# Substitutions in a minibinder against Brucella ribonuclease VapC

The starting design was an 86-residue helical minibinder that lay with its first two helices against a largely helical face of ribonuclease VapC from Brucella. All structures and outcomes here were computed rather than measured, so real binding may differ.

Target sequence: MYIDASAIVAIIIDEQDAAHLLTKLKQSAKPIYYSPVTFFEASVSIARQYANDTVGPQAPIAPEHIQNAQRLVEQLLKTLNAREVTVAAKTGRIAVETAATYGKVVAHPARLNMGDCFVYACTKELRIPLLCKGNDFPQTDIELA

Starting binder sequence: MLSIREMADELVAHARRKGKNVKKHIKTFLKYASVIFKAKVDQNKGDPLYALKKELLAKLKELLNAEDEEIYEEALEIFEVLEKSQ

Computed backbone of the complex, before any changes:
Amino acid sequence: MYIDASAIVAIIIDEQDAAHLLTKLKQSAKPIYYSPVTFFEASVSIARQYANDTVGPQAPIAPEHIQNAQRLVEQLLKTLNAREVTVAAKTGRIAVETAATYGKVVAHPARLNMGDCFVYACTKELRIPLLCKGNDFPQTDIELA
Amino acid sequence: MLSIREMADELVAHARRKGKNVKKHIKTFLKYASVIFKAKVDQNKGDPLYALKKELLAKLKELLNAEDEEIYEEALEIFEVLEKSQ
């Protein structure tokens, strides 16, 4: 399966469904995949949450917050034996098509942002289900894990 | 890769330089790190030390939910045991 940043963040922050997500990952017979886009989004999102939890809502993110968040994401992905996939030129073209179909920019109810469109493109190229949290991807035709 | 203690030390140094609550920064970081170690332990139920590691994780969770000022050194010691036993 492909792991979205929303699932990585939910696990590390210990959100309500962290145990459920970890159970799905453990039961996967196939490798866990991610991309550089997912790595970036997870790292910055965790750093944002850390700054919110320690300094306050909308507090500026410090470089050290991002660096430590990156290391936590790296440790989780290593623990999962996750494999990074390449984002190629055709992945970018599929992501643009995804933005036109499900994107926030066209006011689609799925509201896929740039990173979500690349996640959609990667999962379609790999022909694998997506592990995610939230209501955005369920409003697309993507196979959910 | 940096150890949990080394990463905590970087965050402490930052928090002290900014005059921020050092204890809150450490507590929040160690809570995030503890979930990763829980995942590591749960993936290796065949480990002869599995039951001991689960007990250490339960103690760690208890420490990190307490309002005790001395939790951080004991929590860091637990992380060091878990790191060395991986």

The binder's first helix ran past target E64, N68 and R71. Its second helix stretched from target Y50 and T54, across I12, I13 and L72, to L22 and T79. Each mutant was made from, and compared with, the best design so far, called the baseline.

## Y32D

Binder Y32, in the second helix, packed against target I12, I13, I46, Y50 and L72 and hydrogen-bonded to D53. With aspartate there, the design was predicted to bind far more weakly, and no reliable pose emerged. A short carboxylate probably could not fill this hydrophobic pocket, and it would put negative charge near target D53.

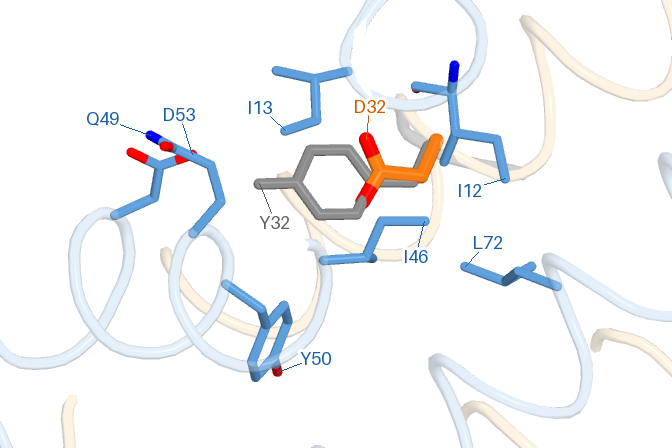
Y32D laid onto the baseline pose near target I12, I13, I46, Y50, D53 and L72, with the old side chain gray, the new one orange and target residues blue. The close-ups each come from a single predicted structure, whose polar contacts are dashed; some don't hold up in repeat predictions, and the text doesn't count them.

## Y32V/I36V

This mutant shortened both Y32 and, one turn along, binder I36, which rested on target L72 and Q75. It was a poorer predicted binder and could not be placed with confidence. Both valines were hydrophobic, so lost bulk was the likely problem, though their effects could not be separated.

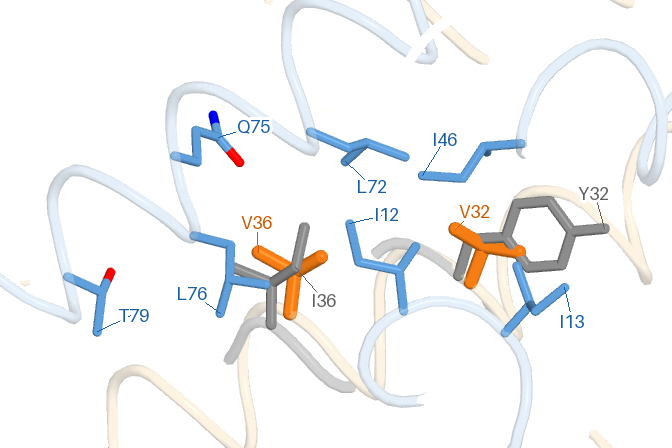
Y32V/I36V beside target I12, I13, I46, L72 and Q75.

## L11A

Binder L11 reached from the first helix to target Y50 and N68. Alanine was predicted to bind worse, again with an uncertain pose. A methyl group was presumably too short to reach the tyrosine ring.

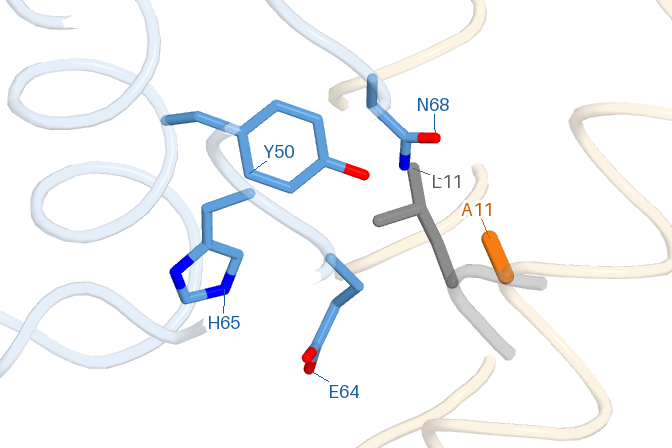
L11A with target Y50, E64, H65 and N68.

## M7Q

Binder M7, also in the first helix, lay against target R71. The predicted effect of glutamine was positive, and M7Q entered the baseline. Q7 kept the same contact, and its amide may have suited the polar surroundings better than methionine did.

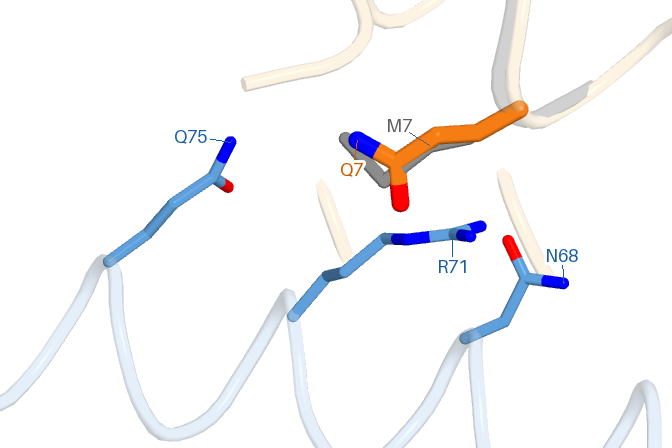
M7Q near target N68, R71 and Q75.

## K40R/D68K

Late in the second helix, binder K40 touched target T79, while binder D68 sat in a loop with no persistent target contact. The mutant was predicted to bind more tightly, and both substitutions were kept. R40 added a hydrogen bond to T79, a plausible source of the gain, although the noncontacting K68 might also have contributed. Binder K20 lost its packing on target V55, and binder H25 lost one hydrogen bond to target Y50.

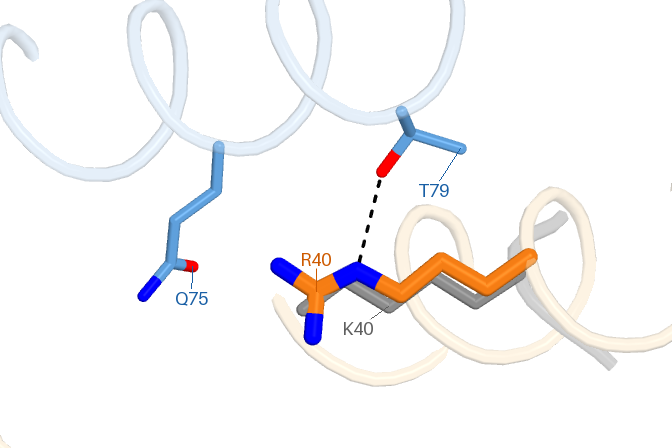
K40R with target Q75 and T79.

## R17D/Q43S

Binder R17 formed a salt bridge with target E64, and binder Q43 leaned on target T79. Replacing both gave a poorer predicted binder. Neither new residue held a contact, probably because aspartate had the wrong charge for E64 and serine lacked the reach for T79.

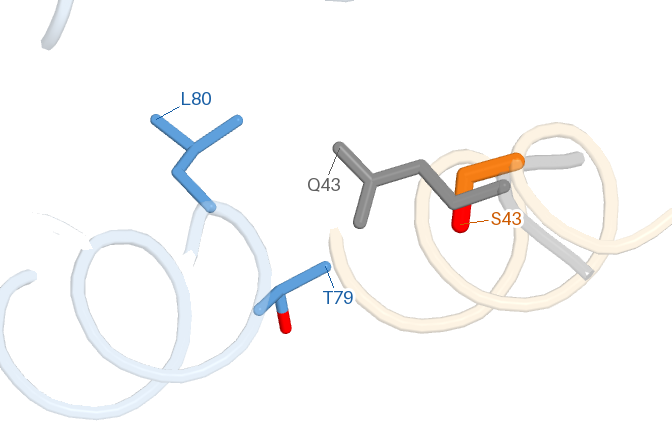
Q43S near target T79 and L80.

## E10A/F29Q

Binder E10 paired with target R71 in a salt bridge, and binder F29, in the second helix, packed against target L72. This mutant was predicted to bind much worse. The salt bridge vanished, Q29 traded the leucine contact for a hydrogen bond to target N68, and binder A39 came off target L22. The new bond apparently did not cover these losses.

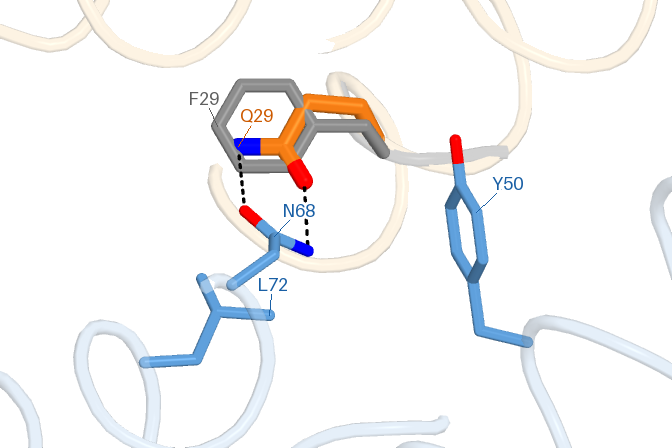
F29Q among target Y50, N68 and L72.

## F29N/Q43N

Asparagines replaced binder F29 and Q43, which lay on target L72 and T79 respectively. The predicted effect was strongly negative. N29 only grazed target Y50 and N68, and N43 scarcely reached T79, suggesting that both were too short. Binder H25 regained its hydrogen bond to target Y50, while binder K24 lost one to the backbone of target D53.

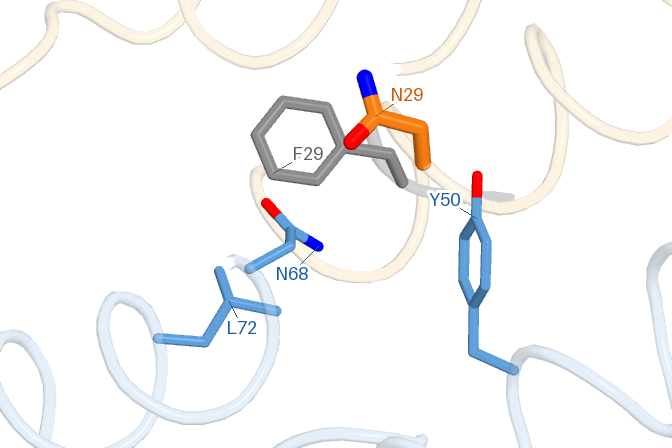
F29N beside target Y50, N68 and L72.

## L2K/K20L

Both positions were in binder loops, with L2 against target R71 and K20 just brushing target V55. The pair was predicted to bind better and joined the baseline. L20 settled onto V55, while K2 still touched R71 despite their like charges. The hydrophobic contact seemed the likelier benefit, and it came even as binder K24 lost its hydrogen bond to the target D53 backbone.

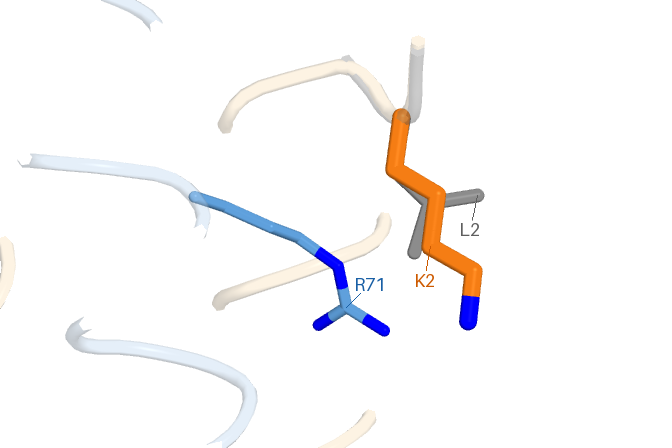
L2K next to target R71.

## I4V/V12K/L64I

In the binder's first helix, I4 grazed target Q75 and V12 had no lasting target contact, nor did L64 in its third. The triple mutant was a better predicted binder and was carried forward. None of the new residues steadily touched the target, so the contacts did not explain the gain.

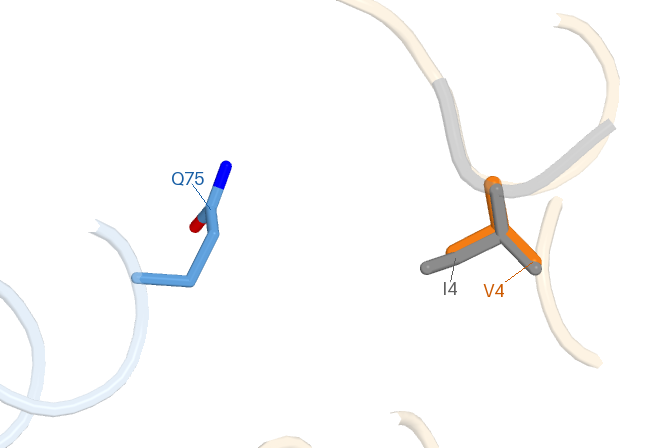
I4V near target Q75.

## F29K/D42N

Binder F29 now rested on both N68 and L72 of the target, while binder D42 made slight contact with target K26. The mutant was predicted to bind far more weakly and had no dependable pose. Charge against L72 was a likely cause, though removing an acid near K26 could have added to it.

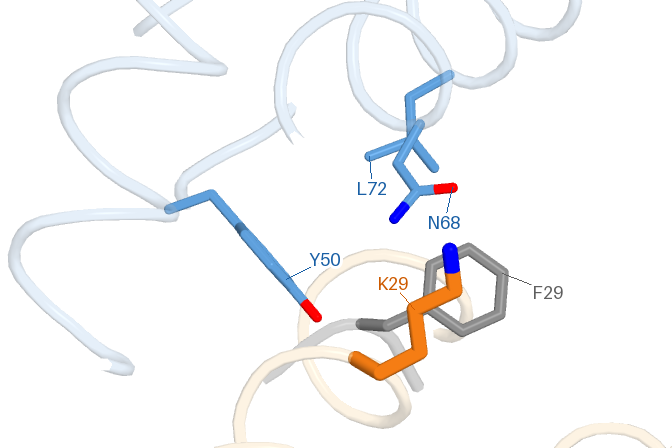
F29K with target Y50, N68 and L72.

## F29N

Here asparagine replaced binder F29, over target N68 and L72, with no accompanying substitution. The result was a much poorer predicted binder. N29 again only skimmed target Y50 and N68. Binder Q43 lost its hold on target T79, although the backbone of binder D42 gained a hydrogen bond to target K26. This isolated position 29 and pointed to a need for nonpolar bulk there.

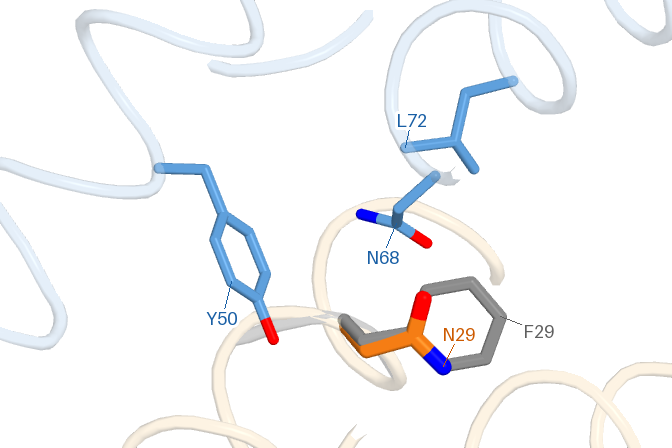
F29N alongside target Y50, N68 and L72.

## F29Y/V35P

This mutant changed binder F29, on target N68 and L72, together with binder V35, on target I11 and D14. It was predicted to bind more tightly and became the baseline. Y29 preserved the ring's contacts, and P35 packed against target I11 and I12. Proline often strains a helix, but its nonpolar ring may have fitted these isoleucines well. Neither substitution could be credited alone.

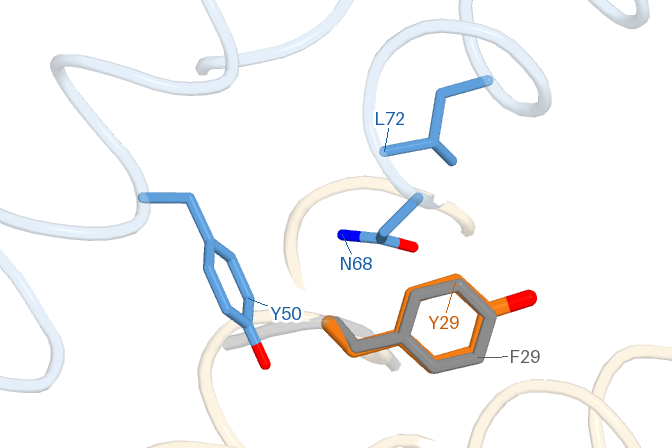
F29Y against target Y50, N68 and L72.

## T28Q/A33Q

In the second helix, binder T28 sat on target Y50 and T54, and binder A33 was just within reach of target L72. Two glutamines had a large negative predicted effect. Contacts actually increased, as Q28 added target D53 and Q33 packed on L72 and hydrogen-bonded to target Q75. However, binder H25 lost a hydrogen bond it had acquired to target H65, so the longer side chains may have disturbed the helix's seating.

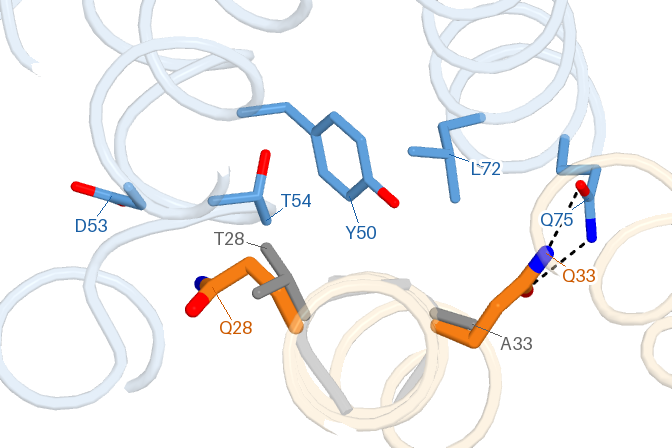
T28Q/A33Q with target Y50, D53, T54, L72 and Q75.

## K2H/Y29L

Binder K2 lay against the like-charged target R71, and binder Y29 covered target N68 and L72. The mutant was predicted to bind about equally well, and the baseline stood. L29 made only light contacts, but H2 eased the charge conflict and hydrogen-bonded through its backbone to target Q75. Binder M1 also reached target E74, and binder Y32 bonded to the backbone of target Q49 and Y50. Either leucine was adequate or these gains offset its looser fit.

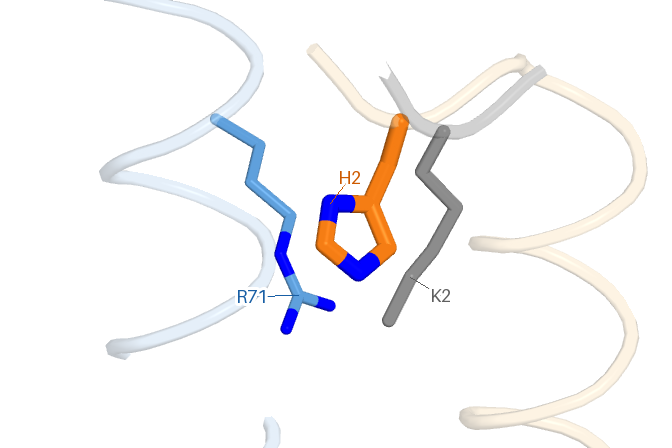
K2H beside target R71.

## L20G

Binder L20, in the loop between the first two helices, packed against target V55. With glycine, the design was predicted to bind far worse. That contact disappeared and the pose shifted. Binder H25 lost its packing on target Y50 and its bond to H65, and binder Y29 left target N68. The leucine probably anchored this end, though glycine may also have loosened the loop.

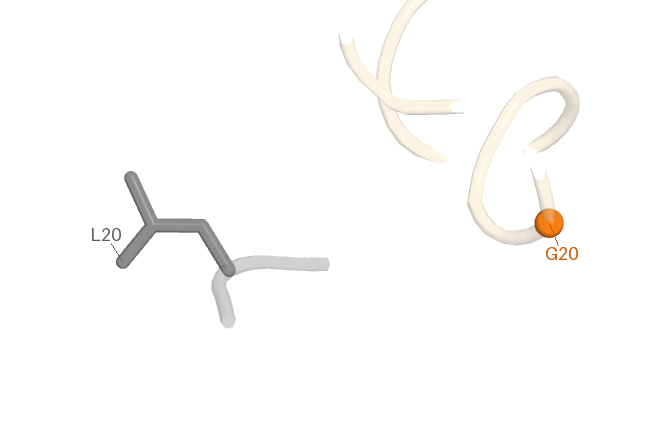
L20G, with the old binder laid onto the new pose and no target residue close enough to be drawn.

## T28H/R40Y

Binder T28 rested on target Y50 and T54, while binder R40 packed on and hydrogen-bonded to target T79. The predicted effect was heavily negative. Y40 kept the packing but not the bond. H28, like Q28 before it, extended to target D53 while the bond from binder H25 to target H65 broke. This hinted at crowding, though position 28 was never changed alone.

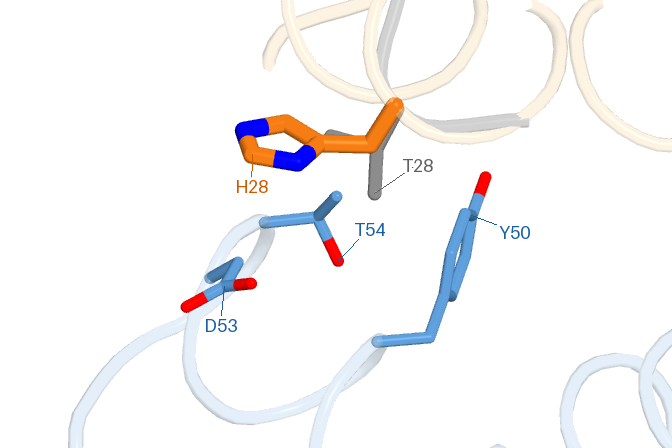
T28H among target Y50, D53 and T54.

## H25L/Y32G

Binder H25 lay on target Y50 and T54, bonding to Y50 through its backbone and also to H65, while binder Y32 filled its hydrophobic pocket. The mutant was predicted to bind much more weakly, and its pose was unresolved. Emptying the pocket could have sufficed, so the role of H25 remained uncertain.

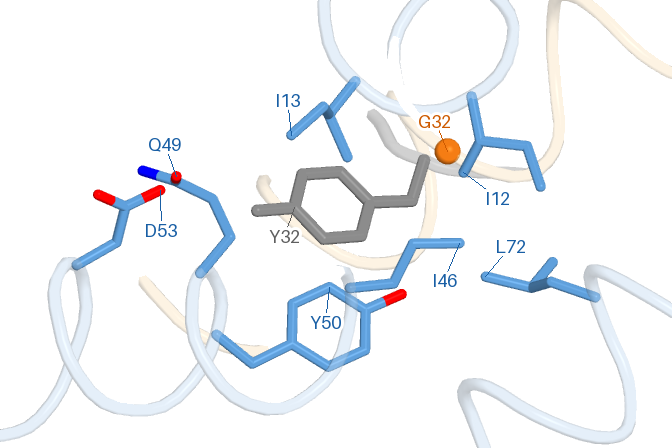
Y32G with target I12, I13, I46, Y50, D53 and L72.

## The final design

The best design carried L2K/I4V/M7Q/V12K/K20L/F29Y/V35P/K40R/L64I/D68K. It was predicted to bind far more tightly than the start, with a confidently modelled interface in which binder Q7 now hydrogen-bonded to target N68.

Final binder sequence: MKSVREQADELKAHARRKGLNVKKHIKTYLKYASPIFKARVDQNKGDPLYALKKELLAKLKELINAEKEEIYEEALEIFEVLEKSQ

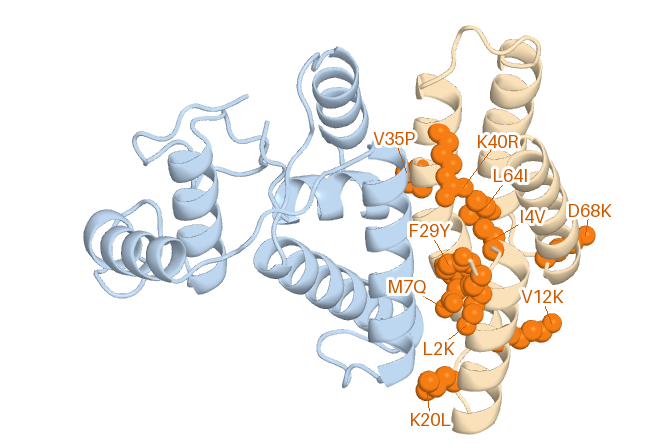
The final complex, with the target pale blue, the binder pale orange and side chains that differ from the start as orange spheres.

## What this target wants

The predictions favored a hydrophobic core. Tyrosine at binder position 32 filled the pocket of target I12, I13, I46, Y50 and L72 while bonding to D53. Position 29 suited a large, mostly nonpolar side chain over target L72, preferably a ring, although leucine was tolerated in one pair. Leucines at binder positions 11 and 20 covered target Y50 and V55.

Around that core, the favored binder residues were Q7 near target N68, R17 opposite target E64, a compact T28, and the long, polar R40 and Q43 at target T79. Only Q7 among these was tested alone.

The predictions argued against shrinking binder positions 11, 20 or 32, against amide or charged side chains at 29, and more tentatively against enlarging 28 or breaking the salt bridges. Extra hydrogen bonds did not make up for lost hydrophobic packing at position 29.